# A nanobody at the surface of an archaeal transketolase

The target is an archaeal transketolase, or possibly one domain of it: MLNIKKDILKMIWISQSGHLGGSLSCTSLIYILYKKIMNINIKNPNLKNRDIFILSKGHAAPALYSVLSKIGFIKRDDLFTLREFGSKLQGHPVKNTEFGIEISTGSLGMGLSISVGCALAAKLDEKNHNIFVLLGDGELNEGVIWEAAMAASHYKLDNLIAVIDRNGIQSDGSTEEVMALEPLADKWKAFGWEVIEIDGSNIREIITGLTKSRNIIRKPVVIISYLIKGSDVSFMEHTRKYHARPPNKEEYEVAITEINKLINKI

The starting nanobody, numbered sequentially rather than by an antibody scheme, is: QVQLQESGGGLVQPGGSLRLSCAASGSTSSIIVMGWYRQPPGKQREWVATIFVSGSINYADSVKGRFAISRDNAKNTVYLQMNDLKPEDTAVYYCNALYRGGLSWGQGTQVTVSS

Folding the sequences together gives this model.
């Protein structure tokens, strides 16, 4: 995990593009999805009935690219071409089946609507694959999210699993965002979804929750992943400062030094 | 801010039972999830159980079926009922709470399972 986070930091620093805080917060979820949960094949990326992942948190594309590199879909050197002219890696995911990127996403909030369409098409075609979508908690103020949630429940899309990265709970500056959303589990339940809640800092809970989600029938599933931190690294506790902008040279050097210290302790 | 105080630890024989309590004070209306963790002697702290304000509950595999987490909202207290205790359950048990504005840990309570 730490080496993936180091690659994310380097991608954003070199390109001067991307959202560091948003990318770091969802890294574990994306890694577990691709490594342990999704029915995919690196050697056969066009596998019929392969599971589909949609990153609705498009600003966190560096996390997706770094995970795809770690599992073997993307060459590591390609990570450092982010947003360069002619690069296949853009600031938001663009469809590229060879890289394991199924759907282009451009706008915050639209990923769930797209996922409903994919899940419905799979049901109409009598296919057995699942659609996983990762949402940021900041998207949940968009009205289109709740329109899509109502549609998914109406069509009983039990092949649709949404994961909410609830990462702003422990920040000094964004507790208002968390408050504005509560009671979040009850809202999704009222929309007819099966709700699974997990501690996003606990790998065993992530695996258990995602595995359980595949077995729910006649309802779409939402997994609300709460991030509970043990406060190990100062830059990670303050990554909210870098949510919307790349680090400068001084900030990058501090962050890379702290990551290297943690890696060397392992 | 939320402050946490554990109680209920002690010495118990194998097969015995204990009930741990974690009393929360301060900004308790902002609590989203509370959990129990334990640190066995010479080992890293490990997760035991979590309970969410919604009523959702998760257990570690090693304690499922023997331990039960519960919550008394009126007292802002979370309990861990530990049944069929084994020597490997010997640890300092910590309570934590994730709330709006932060994460708090209790100071821990010792549980010793010894014949």
């Amino acid at each position: 995990m730490l080496n993936i986070k180091k690659d994310i930091l380097k991608m954003i620093w070199i390109s001067q593009s991307g959202h560091l805080g948003g990318s770091l917060s969802c890294t574990s979820l994306i890694y577990i999805l691709y490594k342990k949960i999704m029915n995919i094949n690196i050697k056969n990326p066009n596998l019929k009935n392969r599971d589909i992942f949609i990153l609705s948190k498009g600003h966190a594309a560096p996390a997706l690219y770094s995970v795809l590199s770690k599992i073997g879909f993307i060459k590591r050197d390609d990570l450092f071409t982010l947003r360069e002219f002619g690069s296949k890696l853009q600031g938001h995911p663009v469809k590229n089946t060879e890289f394991g990127i199924e759907i282009s996403t451009g706008s915050l909030g639209m990923g769930l609507s797209i996922s409903v369409g994919c899940a419905l098409a799979a049901k109409l075609d009598e296919k057995n694959h699942n659609i996983f979508v990762l949402l940021g908690d900041g998207e949940l103020n968009e009205g289109v999210i709740w329109e899509a949630a109502m549609a998914a429940s109406h069509y009983k899309l039990d092949n649709l699993i949404a994961v909410i990265d609830r990462n702003g709970i422990q920040s000094d500056g964004s507790t208002e965002e968390v408050m504005a959303l509560e009671p979040l589990a009850d809202k999704w339940k009222a929309f007819g979804w099966e709700v699974i809640e997990i501690d996003g800092s606990n790998i065993r809970e992530i695996i258990t929750g995602l595995t359980k989600s595949r077995n729910i029938i006649r309802k779409p599933v939402v997994i609300i992943s709460y991030l509970i931190k043990g406060s190990d690294v100062s830059f990670m506790e303050h990554t909210r400062k870098y949510h919307a902008r790349p680090p400068n040279k001084e900030e990058y050097e501090v962050a890379i030094t702290e990551i290297n210290k943690l890696i060397n302790k392992i | 801010q939320v402050q946490l105080q554990e109680s209920g630890g002690g010495l118990v024989q194998p097969g015995g039972s204990l009930r741990l309590s974690c009393a929360a004070s301060g900004s308790t209306s902002s609590i989203i999830v509370m959990g129990w963790y334990r640190q066995p002697p010479g080992k890293q702290r490990e997760w035991v159980a979590t309970i969410f304000v919604s009523g959702s509950i998760n257990y570690a595999d090693s304690v499922k079926g023997r331990f039960a987490i519960s919550r008394d909202n009126a007292k802002n207290t979370v309990y861990l009922q530990m049944n069929d205790l084994k020597p490997e359950d010997t640890a300092v048990y910590y309570c934590n709470a994730l709330y709006r504005g932060g994460l708090s840990w209790g100071q821990g309570t010792q549980v010793t399972v010894s014949s």

No binder here has been made or tested; all structures and outcomes are computed predictions.

## Round 1: V53S

Following V53S, predicted binding is essentially unaltered. Neither valine nor serine at this CDR2 position makes lasting contact with the target, which probably explains the indifference to polarity. A new hydrogen bond from binder R45 to the backbone of target G230 brings no evident gain, and the starting design remains the incumbent.

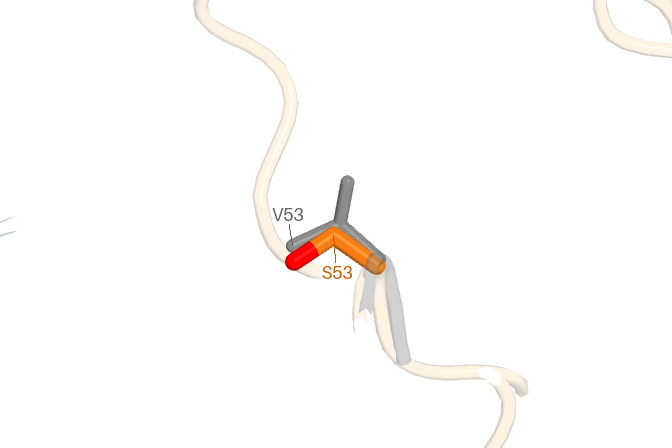
V53S, with the old side chain in gray and the new in orange; target residues, blue in the close-ups, are too distant to appear here. Dashes in these pictures mark polar contacts in a single prediction; the description keeps to bonds found in a majority of the models.

## Round 2: F52V

Modelling F52V suggests far poorer binding. In the incumbent, this CDR2 phenylalanine lies against target strand residues E197, I198 and Y226. The valine variant cannot be placed reliably on the target. A short, branched side chain probably cannot cover the surface that the flat ring spans, and F52 stays.

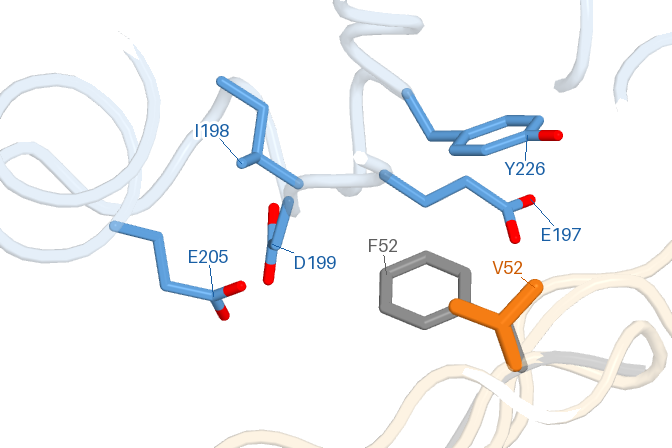
F52V laid onto the incumbent's pose, with target E197, I198, D199, E205 and Y226.

## Round 3: N58F

With N58F, predicted binding suffers badly. N58, in CDR2, links a target strand and helix by hydrogen bonding to the backbone of E197 and to E205. Phenylalanine can form no such bonds and adds bulk beside a carboxylate, which may be why no dependable binding arrangement emerges. The mutation is dropped.

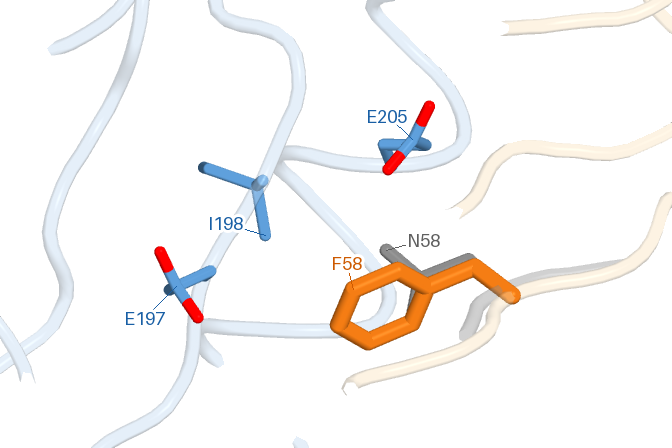
N58F laid onto the incumbent's pose, with target E197, I198 and E205.

## Round 4: S54V

Consider S54V, which is predicted to worsen binding greatly. The CDR2 serine hydrogen bonds to target E197, whereas the variant's position on the target is uncertain. Valine removes the hydroxyl and would bring a larger, nonpolar group near the acid; either change could be costly. Serine is retained.

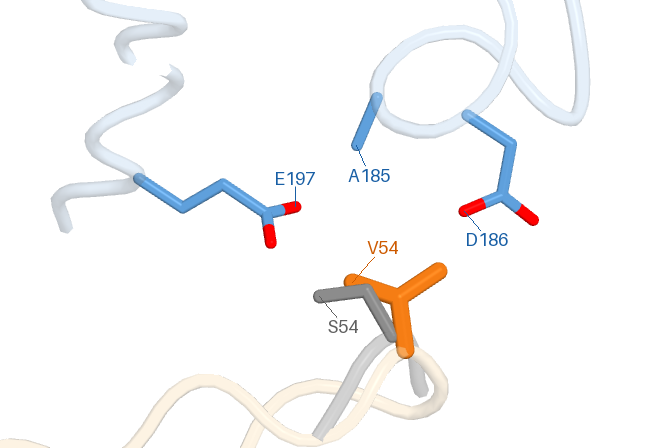
S54V laid onto the incumbent's pose, with target A185, D186 and E197.

## Round 5: R100V

Predicted binding with R100V improves. The CDR3 arginine only grazes target I169, while valine settles against target T175, V178 and M179. These largely nonpolar neighbors plausibly suit a compact hydrocarbon better than a long, charged side chain. The R100V design becomes the incumbent.

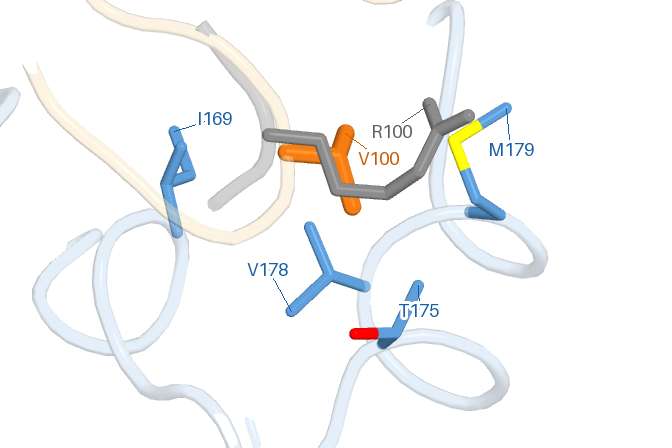
R100V, with target I169, T175, V178 and M179.

## Round 6: G101A

For the G101A variant, the prediction is weaker binding. In the incumbent, G101 of CDR3 forms a backbone-to-backbone hydrogen bond with target I169. Alanine keeps no stable contact, and a new contact between binder L103 and target K229 does not compensate. Glycine can adopt backbone angles that other residues resist, which may permit the bond in this pose. G101 stays.

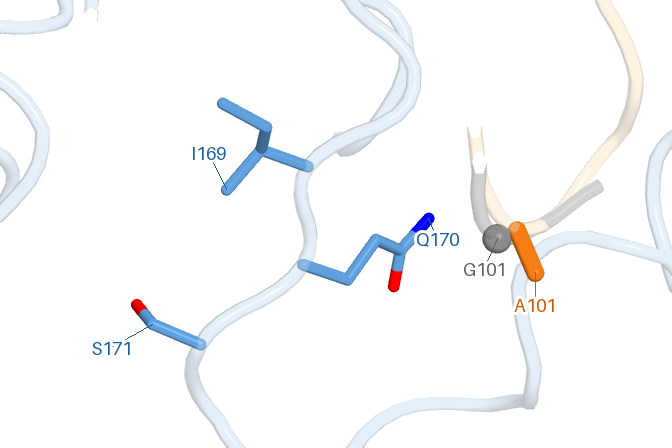
G101A, with target I169, Q170 and S171.

## Round 7: I32V

Following I32V, predicted binding is reduced. At this CDR1 position, valine touches the same target residues as isoleucine: I169, E182 and Y226. The losses lie elsewhere, as binder S56 no longer rests against target E197 and binder W105 leaves target G230. The shorter side chain may subtly alter how the nanobody sits, although its own contacts do not explain the result. Isoleucine is kept.

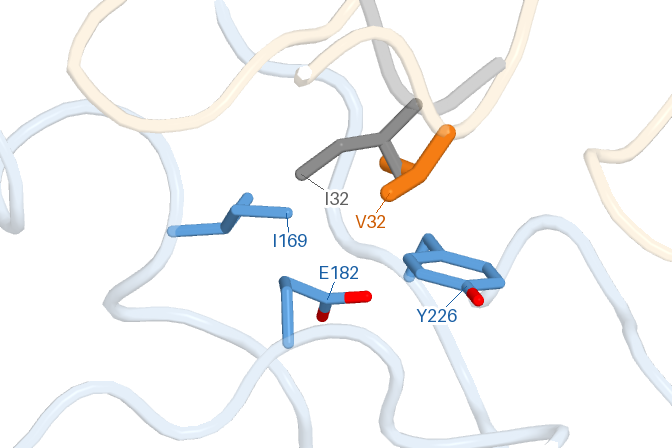
I32V, with target I169, E182 and Y226.

## Round 8: V100S

Modelling V100S suggests poorer binding. Serine gives up valine's contacts with target T175, V178 and M179, and merely brushes I169 and S174. The backbone bond between binder G101 and target I169 also disappears. Since both arginine and serine fare worse than valine, compact nonpolar bulk seems to be what helps anchor this part of CDR3. V100 stays.

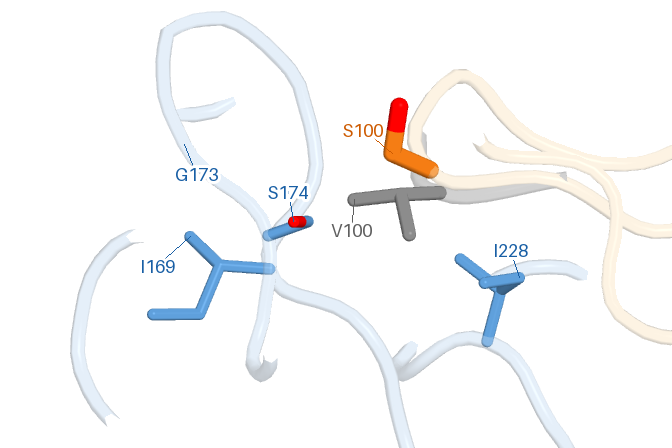
V100S, with the old binder laid onto the new pose and target I169, G173, S174 and I228 drawn.

## Round 9: L103R

With L103R, predicted binding improves. The CDR3 leucine rests against target I228, whereas arginine forms a salt bridge with target D199 and a hydrogen bond to S201. The pose shifts: binder I32 loses contact with target E182, and binder L98 with target I169 and Q170. The charge pairing apparently outweighs those losses, and R100V+L103R becomes the incumbent.

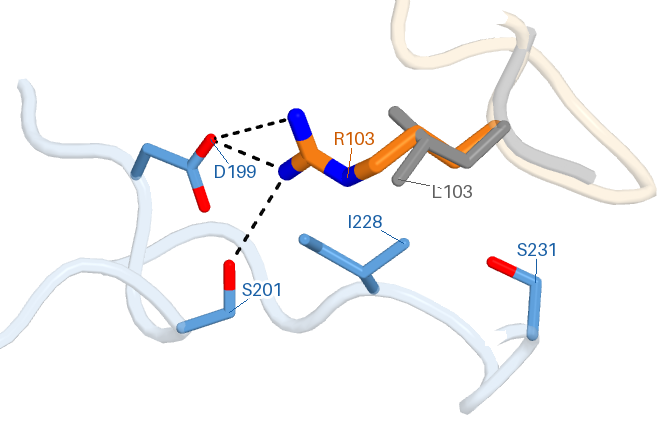
L103R, with the old binder laid onto the new pose and target D199, S201, I228 and S231 drawn.

## Round 10: N58H

Consider N58H, which is predicted to weaken binding severely. Binder N58 still hydrogen bonds to target E205 and the backbone of E197, but the histidine variant yields no trustworthy pose. Histidine can donate and accept hydrogen bonds, so polarity alone seems insufficient. Together with N58F, this points to a need for the size and geometry of asparagine, which is retained.

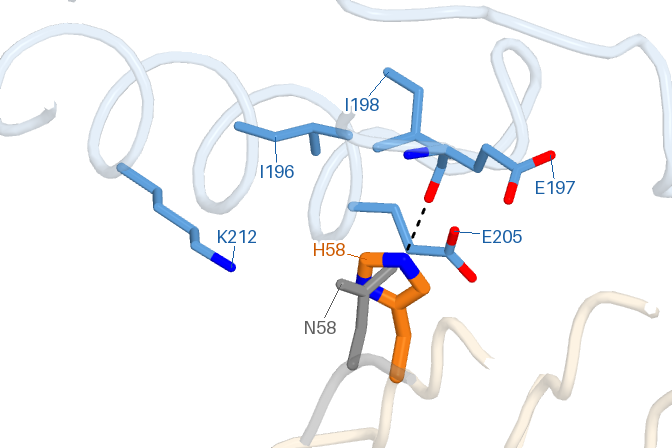
N58H, with target I196, E197, I198, E205 and K212.

## Round 11: G101H

Predicted binding with G101H holds about level. In the current pose, binder G101 only skims target Q170, and histidine makes no persistent contact. The backbone bond to target I169 that alanine disrupted is already absent, so there is probably little left to lose here. The incumbent is unchanged.

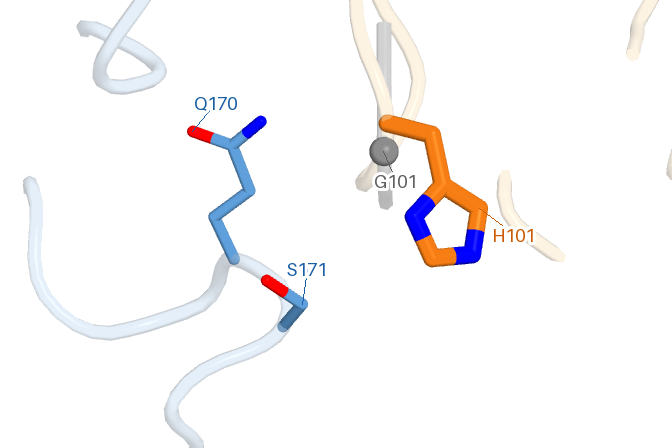
G101H, with target Q170 and S171.

## Round 12: R103Q

For the R103Q variant, the prediction is much weaker binding. Glutamine abandons target D199 and S201, lying instead against I228 and K229 and hydrogen bonding to the K229 backbone. As the pose shifts, binder I32 regains target E182, and binder L98 exchanges target I228 for I169 and Q170. These neutral contacts appear to be a poor substitute for the salt bridge, and R103 stays.

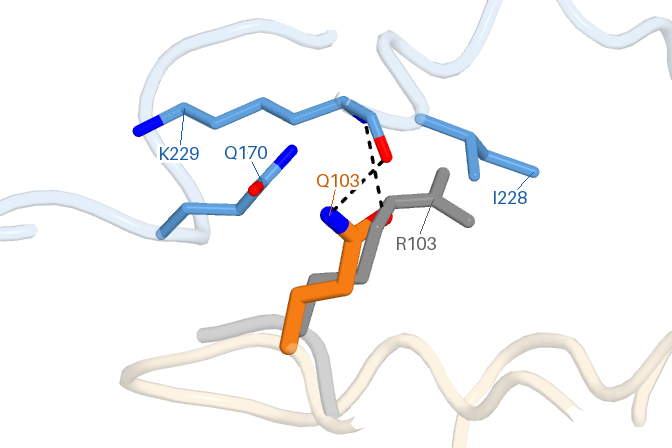
R103Q, with the old binder laid onto the new pose and target Q170, I228 and K229 drawn.

## Round 13: F52N

Following F52N, predicted binding is sharply reduced. The binder loses the ring that covers target E197, I198 and Y226, and no convincing pose is found. Polar asparagine and nonpolar valine are both heavily penalized, suggesting that the broad surface of phenylalanine is what matters. F52 is kept.

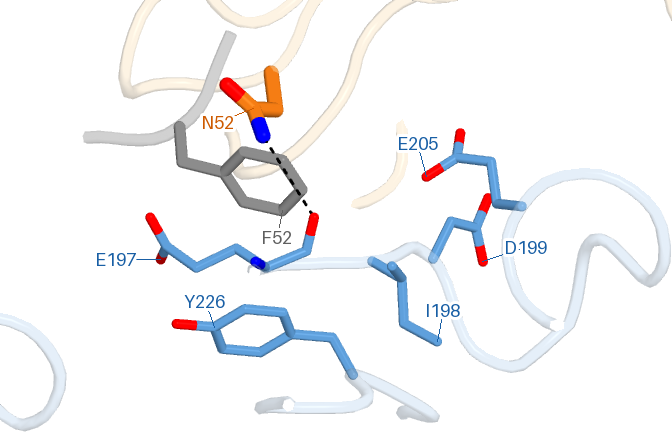
F52N, with target E197, I198, D199, E205 and Y226.

## Round 14: I32V

Modelling I32V on the current incumbent suggests roughly unchanged binding. Isoleucine contacts target I169 and Y226, while valine makes only glancing contact with Y226. The same mutation was unfavorable in round 7, so its cost seems to depend on the surrounding pose, though the contacts do not show why. The incumbent keeps I32.

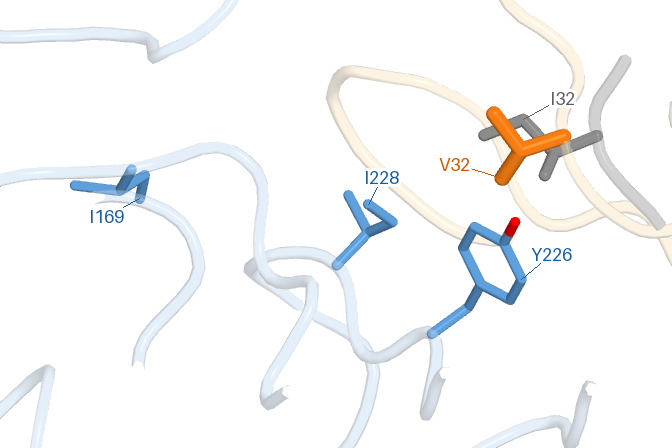
I32V, with target I169, Y226 and I228.

## Round 15: R103P

With R103P, predicted binding suffers heavily. Proline touches target G230 but cannot reproduce the salt bridge to D199 or the hydrogen bond to S201. Its ring may also constrain the CDR3 backbone, although the lost charge and reach could be explanation enough. The mutation is dropped.

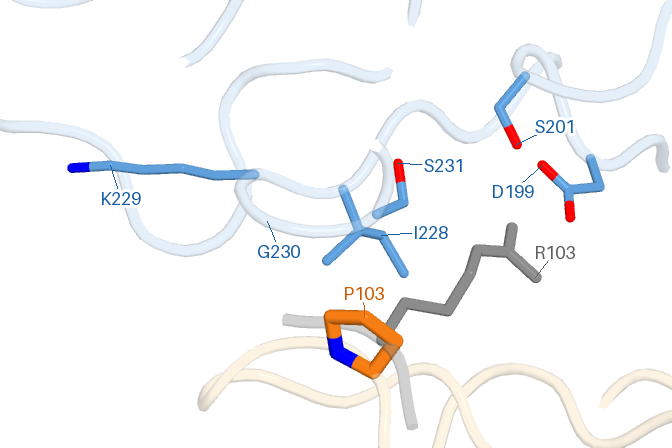
R103P, with target D199, S201, I228, K229, G230 and S231.

## Round 16: S54W

Consider S54W, which is predicted to worsen binding markedly. Like serine, tryptophan hydrogen bonds to target E197, and it also presses against E197 and Y226. Binder I32 moves from target Y226 to I228, and framework residue Y37 gains a hydrogen bond to target N202. The added contacts do not account for the decline. Taken with S54V, the result suggests that the site needs a small residue and that a hydrogen bond alone is not enough. S54 stays.

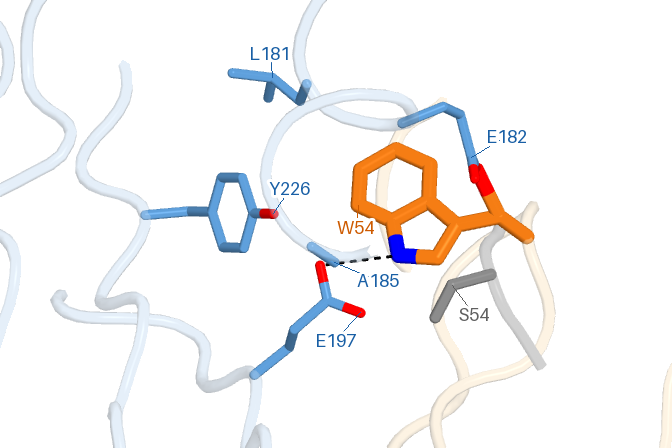
S54W, with target L181, E182, A185, E197 and Y226.

## Round 17: R103H

Predicted binding with R103H worsens. Histidine leaves target D199 and S201 to hydrogen bond with Q170 and rest against K229. In the shifted pose, binder I32 contacts target E182, binder V33 contacts target I228, and binder Y37 hydrogen bonds to target D199. These gains may explain why the penalty is smaller than for glutamine or proline. Still, a shorter, mostly neutral side chain seems unable to replace arginine, and the incumbent stands.

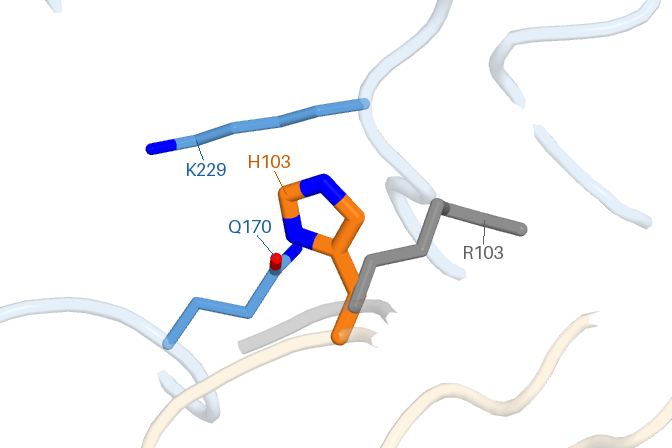
R103H, with the old binder laid onto the new pose and target Q170 and K229 drawn.

## The resulting design

The best design overall carries R100V+L103R. It is predicted to bind far better than the starting nanobody, with moderate confidence in the modelled interface.

Its sequence is: QVQLQESGGGLVQPGGSLRLSCAASGSTSSIIVMGWYRQPPGKQREWVATIFVSGSINYADSVKGRFAISRDNAKNTVYLQMNDLKPEDTAVYYCNALYVGGRSWGQGTQVTVSS

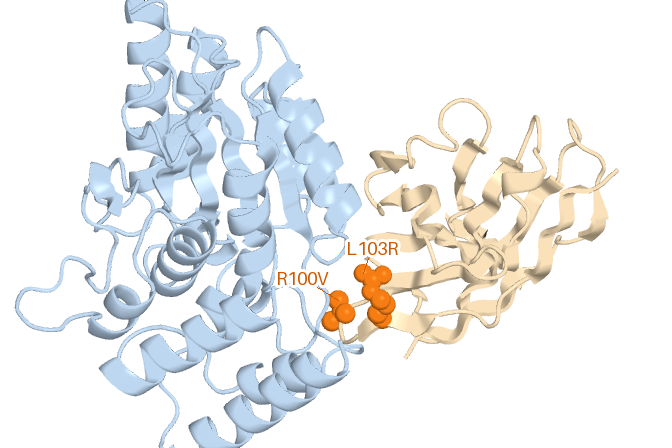
The final complex, with the target in pale blue, the binder in pale orange and the side chains changed by R100V+L103R as orange spheres.

## What this target asks of a binder

The predictions favor a closely fitted CDR2. Binder F52 supplies a broad aromatic surface over target E197, I198 and Y226. Small polar residues surround it: binder S54 and S56 hydrogen bond to target E197, T50 to target E205, and N58 to target E205 and the E197 backbone. Framework W47 lies against target N202, R204 and E205, though W47, T50 and S56 were never varied.

In CDR3, the predictions favor a long, positively charged side chain at 103, where arginine reaches target D199 and S201. They also favor a compact nonpolar residue at 100, where valine ends up against target Q170 and S171, having changed partners since it was introduced. Binder I32 and L98 add hydrophobic contact across target I169, Y226 and I228.

The changes to avoid, on these predictions, are shrinking F52, enlarging S54, putting a ring at 58 and removing the charge at 103. Position 53 tolerates serine, while the cost of changing 32 or 101 appears to depend on the pose and should be reassessed whenever the binder shifts.